User: Which surface of the DUF3310 domain-containing protein from Actinomycetota does this minibinder cover?

Target: MCQVMGIDMTENEITLTRDAGCPEHYRGDGFITCSRAMKSALAMWPAAMVLCSTMSIWWWCCAFKYMWRCMVKGKTLEYIDKAIDCLYRLRKEIKPCVKSQMKADRIIVGKSVEDR

Starting binder: MKELLKKIIKSLKDPEAFKESLIDFVIYIVDKFDDDDIIEAIKEALKEMNDHLDKAKDDPDAAKPVKELQPLIDVILEQLQ

Structure prediction before any mutation:
């Protein structure tokens, strides 16, 4: 049927269209849906971090989805618990990547001696 | 679904394209995770994807993204059970 989802490109502009077909618990205000919010947030990730842990994107999106719907579907505490589990797994996946990036940054900048 | 997987395979050597295609792929799966009507089709496509990744891992320029993708696909398949 009618495609009322995603971002349209019109005359050098991106126009957000209403997604009336989106399921109620993900619909948001009809324009910023759960999936559109995820895409916007994930666009901020450096490609190097994505390549370091593709699994972290999965756990992040699962946590985001559970947080998005937790007050709408009537299983608030269950979905919060599931989001916590996903965040725990995300932290485990991303932790080695963050450590590697911190080592690279320290080599470039050097350590401040302002508070010893 | 198959178009998303083809996009990932075409992007294995370009980090920014790989990021974009991976994001689109993950969002699609998370969005469809509760749709029983298409779960079996998703499982079959992911198994086919693993076969393509097995072939691609012999290319040294694609080896790293293949190594990162295979565990992700396995976890997704496990969670679709």
């Amino acid at each position: 049927m009618c495609q009322v989802m995603g971002i349209d490109m019109t005359e050098n502009e991106i126009t957000l269209t209403r997604d009336a077909g989106c399921p109620e618990h993900y619909r948001g205000d009809g324009f910023i849906t759960c999936s559109r919010a995820m895409k916007s947030a994930l666009a901020m990730w450096p490609a190097a971090m994505v390549l370091c842990s593709t699994m972290s994107i999965w756990w992040w999106c699962c946590a985001f989805k559970y947080m998005w719907r937790c007050m709408v579907k009537g299983k608030t505490l269950e979905y919060i618990d599931k989001a916590i589990d996903c965040l725990y797994r995300l932290r485990k996946e991303i932790k080695p990547c963050v450590k590697s990036q911190m080592k690279a940054d320290r080599i470039i900048v050097g350590k401040s001696v302002e508070d010893r | 679904m198959k178009e998303l997987l083809k996009k990932i395979i075409k992007s294995l050597k370009d980090p920014e394209a790989f990021k974009e295609s991976l994001i689109d792929f993950v969002i699609y799966i998370v969005d469809k995770f509760d749709d029983d009507d298409i779960i079996e089709a998703i499982k079959e496509a992911l198994k086919e994807m693993n076969d393509h990744l097995d072939k691609a891992k012999d290319d040294p320029d694609a080896a790293k993204p293949v190594k990162e993708l295979q565990p992700l696909i396995d976890v997704i398949l496990e969670q679709l059970q």

Expert: It covers a mostly helical, largely hydrophobic face. Binder helix 2 runs from target L51 and T54 across L42, M38 and W58 toward the positively charged K39, K65 and R69. Binder helix 4 lies against target T54, M55, W58 and W59. All structures and binding changes here are computed predictions, not experimental observations.

User: What does I76L do in binder helix 4?

Expert: It is predicted to be damaging. Leucine rests on target W58 as isoleucine does, but binder L72 loses target T54, and binder Q79 loses its hydrogen bond to W58 and its contact with W59. Leucine's shape may unsettle its neighbors. The starting design remains the incumbent, the best so far.

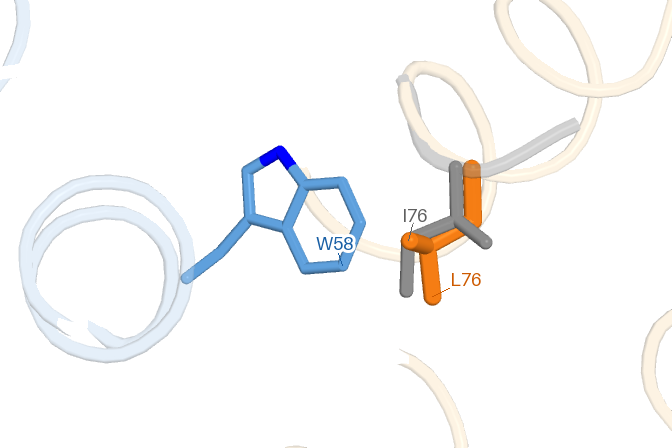
I76L beside target W58, with the old side chain gray, the new one orange and target residues blue. Here and below, any dashes link polar atoms that lie close in one sampled model; only those that persist from model to model count as bonds in the text.

User: And P65I, in the same helix?

Expert: This is predicted to be tolerated, without gain, so proline stays. Isoleucine packs against target L51, which proline only grazes, but binder D34 loses its salt bridge to target K65. The effects may cancel.

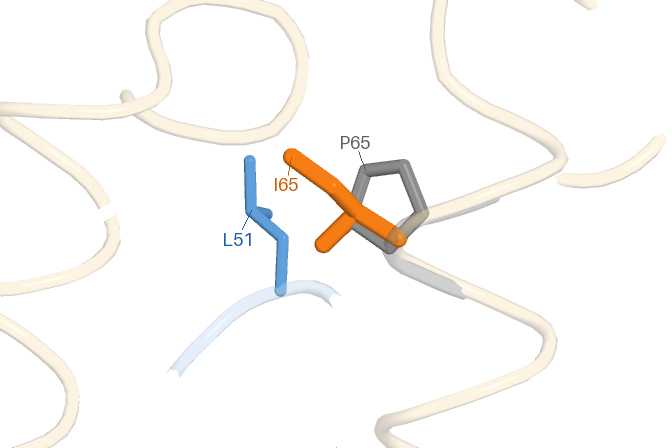
P65I beside target L51.

User: How does I76M compare?

Expert: Predicted binding is about the same, and the incumbent stands. Methionine keeps the contact with target W58, and binder V75 now reaches that ring too. Its flexible chain may adapt to the space more readily than leucine does.

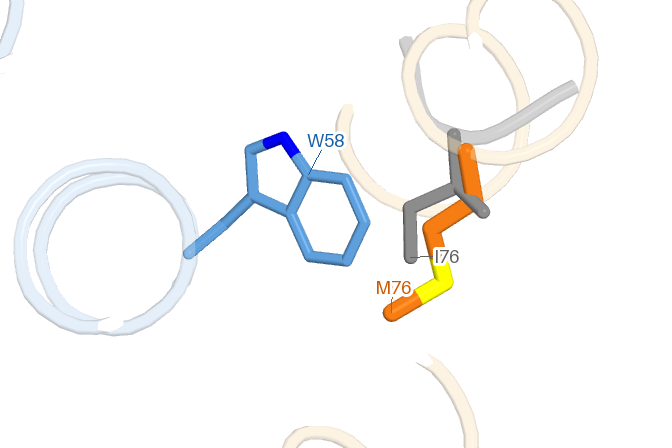
I76M beside target W58.

User: What about L22Y in helix 2?

Expert: The mutant is predicted to bind more weakly and is dropped. Tyrosine keeps leucine's contact with target T54, hydrogen-bonds to its backbone and reaches I57. However, binder L72 loses T54, suggesting that the ring crowds a spot both helices share.

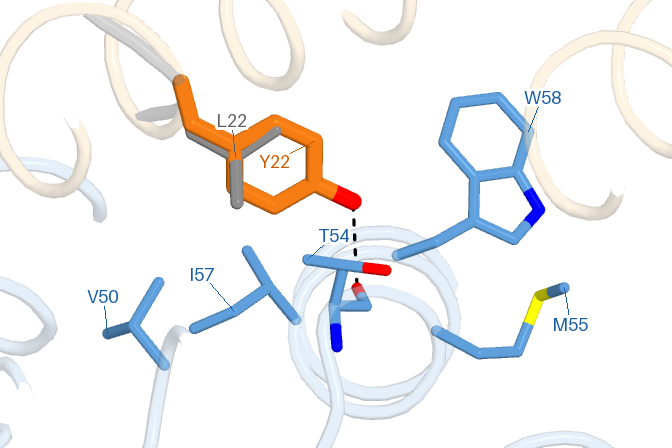
L22Y with target V50, T54, M55, I57 and W58.

User: What happens with F33M, at the end of helix 2?

Expert: It is predicted to be advantageous and becomes the incumbent. Methionine lies against target W58 just as phenylalanine does, while neighboring binder D34 gains a hydrogen bond to target Y26. A slimmer, more flexible side chain may let the helix end and the following loop settle better.

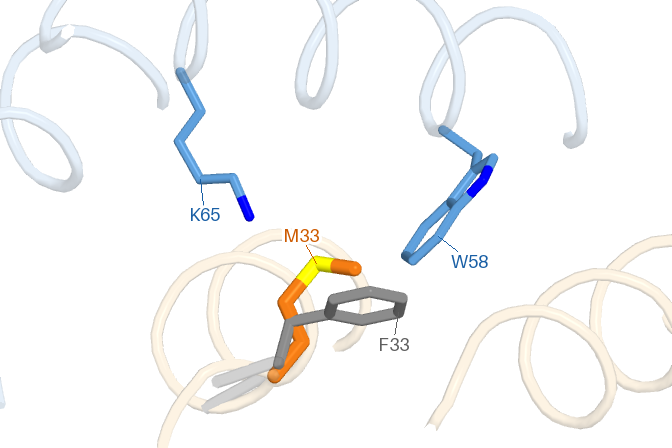
F33M with target W58 and K65.

User: How does K19Y fare on that background?

Expert: It is a poorer predicted binder, so lysine stays. Lysine hydrogen-bonds to the target backbone at A43 and W45 and lies along A43, A47 and V50. Tyrosine trades all that for contacts with target P46 and T54, and binder P15 and F18 both leave target L51. Lysine's long chain and amino tip seem to anchor this end of the helix.

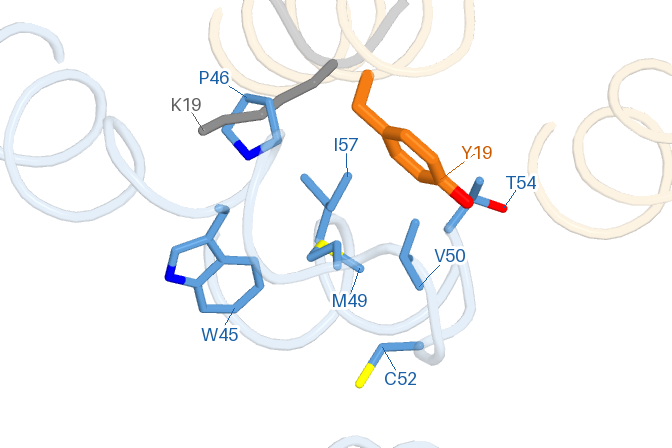
K19Y with target W45, P46, V50, T54 and nearby residues.

User: And Q79W, near the binder's C terminus?

Expert: Predicted binding hardly moves, and glutamine is retained. Tryptophan still contacts target W58 and W59 and extends to C86, but gives up glutamine's hydrogen bond to W58. The extra surface may merely offset the lost bond.

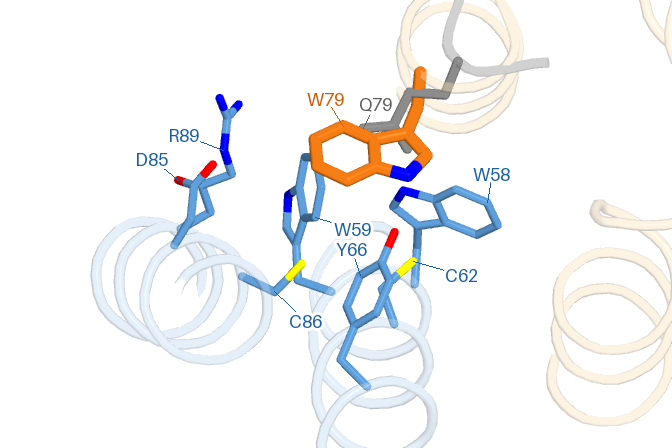
Q79W with target W58, W59, C86 and nearby residues.

User: Does E20D in helix 2 matter?

Expert: It is predicted to be tolerated and leaves the incumbent in place. Glutamate only brushes target K39, and the shorter aspartate has no lasting target contact, so there is probably little to lose. Binder V30 also slips off target C61, at no apparent cost.

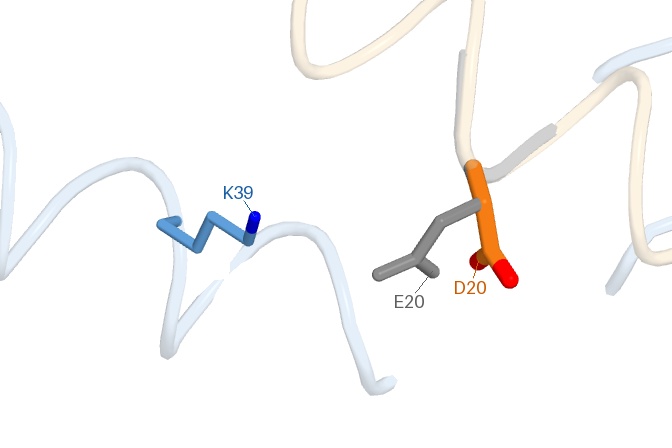
E20D near target K39.

User: What about I23P, midway along that helix?

Expert: This mutant is predicted to bind worse and is set aside. Proline still meets target L42, but binder K19 loses its hydrogen bonds to the target backbone, and binder P15 loses target L51. Proline lacks the amide hydrogen a helix needs, so it probably distorts the preceding turns.

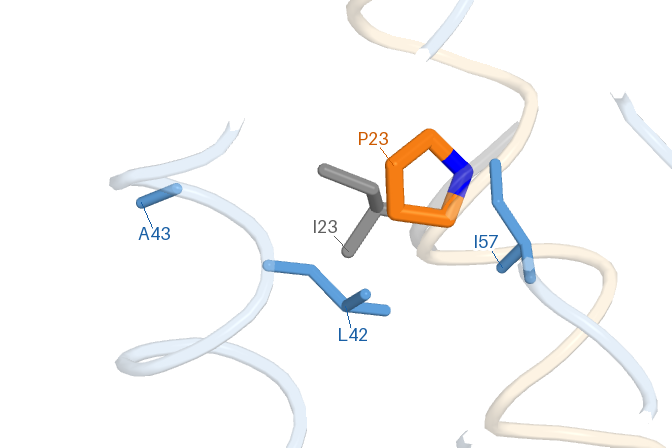
I23P with target L42, A43 and I57.

User: And F25M, also in helix 2?

Expert: It is predicted to bind more tightly, and the incumbent now carries F25M+F33M. Neither phenylalanine nor methionine holds a steady target contact here, so the contacts offer no explanation. A change in the binder's internal packing is one possibility.

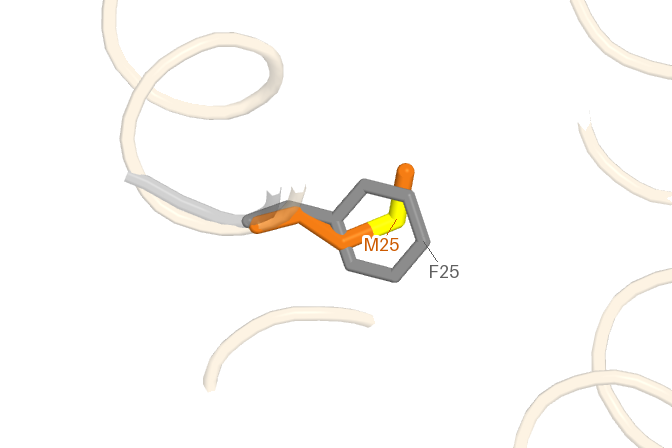
F25M, with no target residue close enough to be drawn.

User: What does reversing a charge with E68R in helix 4 do?

Expert: The change is predicted to be neutral and is not kept. Arginine loses glutamate's packing against target T54, but the hydrogen bond from the binder's backbone to T54 survives. That bond needs no particular side chain, which may explain the tolerance.

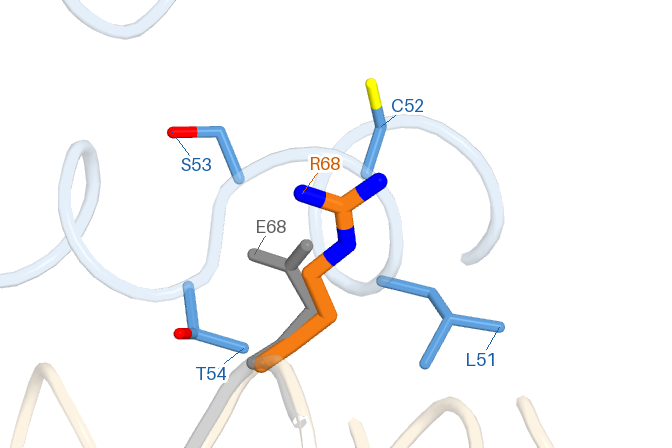
E68R with target L51, C52, S53 and T54.

User: And I27V, back in helix 2?

Expert: It is about as good a predicted binder as the incumbent, which stays. Valine keeps isoleucine's contacts with target S35, M38 and K39 but falls short of L42. Binder I23, V30 and D31 pick up target K39, M38 and S35 respectively, perhaps compensating for the smaller side chain.

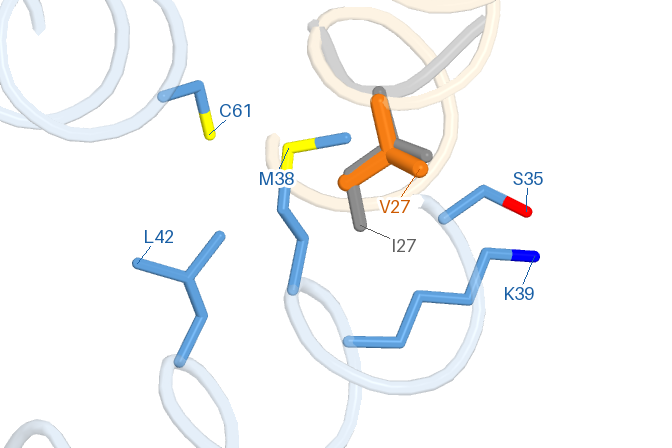
I27V with target S35, M38, K39, L42 and C61.

User: How about D31L, one turn further along?

Expert: This is a better predicted binder, making F25M+D31L+F33M the incumbent. Aspartate has no consistent target contact, whereas leucine nestles among target Y26, C34, S35, M38 and K65. Binder V30 also gains target C62. Covering this largely nonpolar patch appears to outweigh the loss of the salt bridge between binder D34 and target K65.

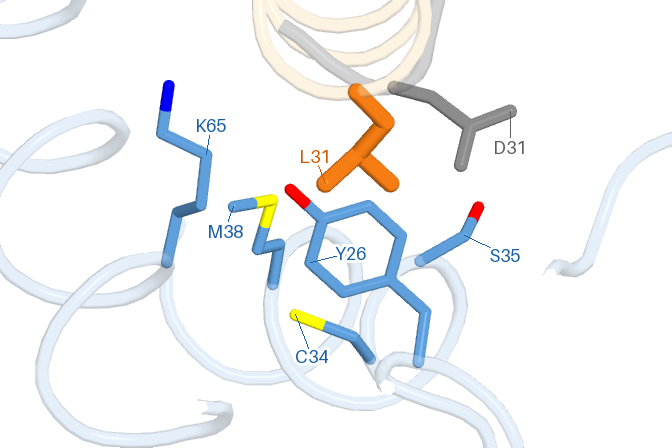
D31L with target Y26, C34, S35, M38 and K65.

User: What does L72N do in helix 4?

Expert: It is predicted to be severely damaging and is rejected. Leucine spans target T54, M55 and W58. Asparagine keeps M55 and hydrogen-bonds to T54, but loses W58, while the backbone of binder E68 loses its own bond to T54. A polar amide is probably a poor substitute for leucine on this hydrophobic surface.

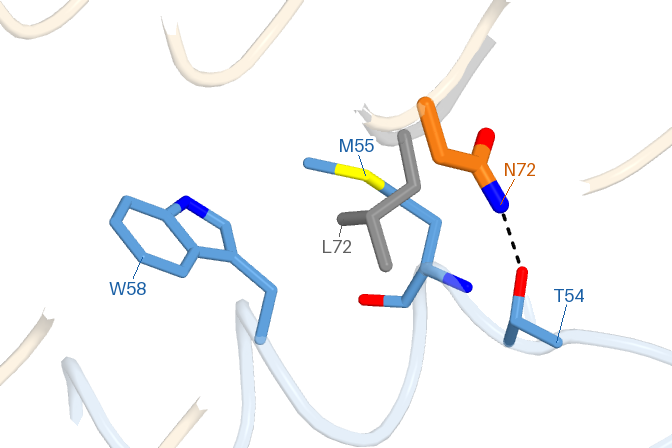
L72N with target T54, M55 and W58.

User: And V30Y in helix 2?

Expert: The mutant is predicted to bind far more weakly, so valine stays. Tyrosine retains valine's contacts with target W58, C61, C62 and K65, and adds hydrogen bonding to W58. Yet binder I27 loses target L42, and binder L31 loses target M38 and K65. The bulky ring seems to lever its neighbors away.

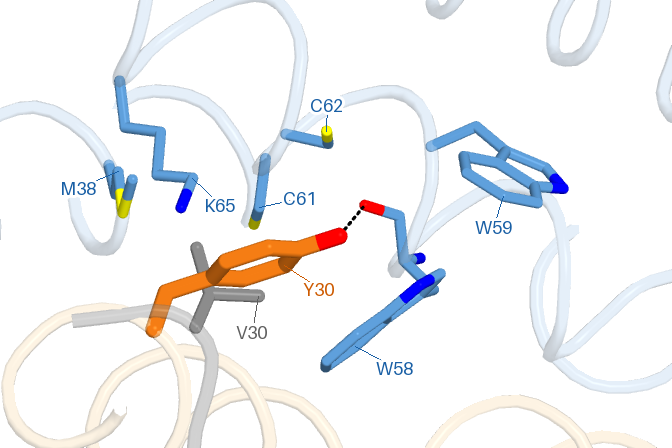
V30Y with target M38, W58, W59, C61, C62 and K65.

User: What about F18W, near the start of that helix?

Expert: It is a much poorer predicted binder, and the incumbent holds. Tryptophan adds target V50 to phenylalanine's contacts with L51 and T54. Farther away, binder Q79 loses its hydrogen bond to target W58, and the backbone of binder V30 gains one to target K65. The larger ring may shift the binder, though these changes hardly explain so large a drop.

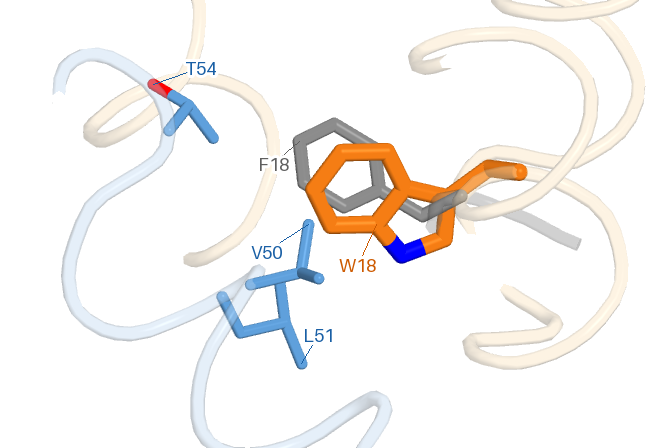
F18W with target V50, L51 and T54.

User: How does M33Q behave?

Expert: It is predicted to be tolerated, with no advantage, so methionine remains. Glutamine only skims target W58 and K65, whereas methionine sits against W58. Close packing here therefore seems dispensable, and the earlier gain may owe more to replacing phenylalanine with a flexible chain.

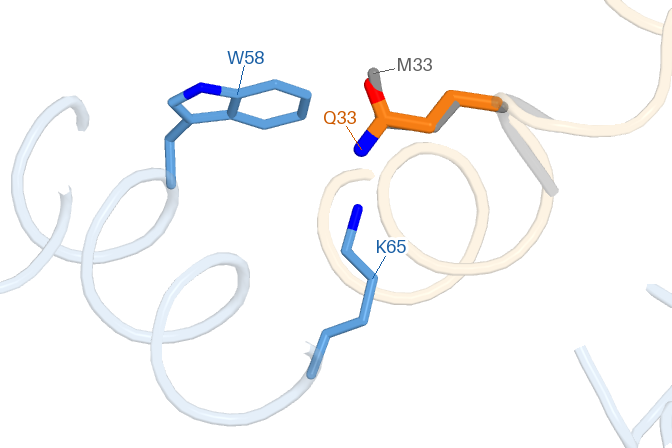
M33Q with target W58 and K65.

User: And L69H in helix 4?

Expert: It is predicted to bind far worse and is discarded. Both residues make only glancing contact with target T54, so the local interface explains little. Elsewhere, binder L31 loses target K65 and binder Q79 loses its hydrogen bond to target W58, although the backbone of binder V30 gains one to K65. Leucine may support the binder's fold in a way the polar histidine cannot.

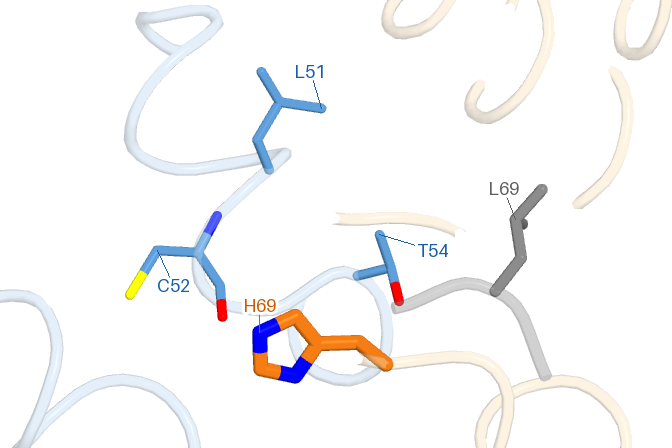
L69H with target L51, C52 and T54, the old binder overlaid on the new pose.

User: Which design is best overall, and what does this target want from a binder?

Expert: The best carries F25M+D31L+F33M. It has a confidently modelled interface and is predicted to bind far better than the starting design.

Final binder: MKELLKKIIKSLKDPEAFKESLIDMVIYIVLKMDDDDIIEAIKEALKEMNDHLDKAKDDPDAAKPVKELQPLIDVILEQLQ

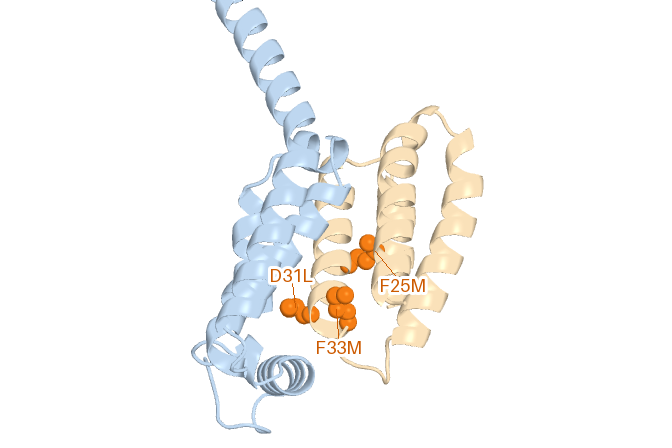
The final complex, with the target pale blue, the binder pale orange and the side chains that differ from the start as orange spheres.

The predictions favor closely fitting hydrophobic side chains on two helices gathered around target T54 and W58. On the binder, that means phenylalanine at 18, leucine at 22 and 72, compact valine at 30, isoleucine or valine at 27, and isoleucine or methionine at 76. Leucine at 31 extends the interface over target Y26, C34 and M38.

Among polar residues, they favor keeping binder K19 against the target backbone at A43 and W45. Binder D24 and D34 form salt bridges with target K39 and R69, though neither is tested directly. Flexible methionine or glutamine suits binder position 33, while 20, 65, 68 and 79 accept the substitutions tried. Methionine at 25 and leucine at 69 are favored despite making little or no target contact.

The predictions argue against larger aromatic rings at binder positions 18, 19, 22 and 30, proline at 23, leucine at 76, and polar replacements at 69 and 72. In these models, a new hydrogen bond does not make up for disturbing the surrounding packing.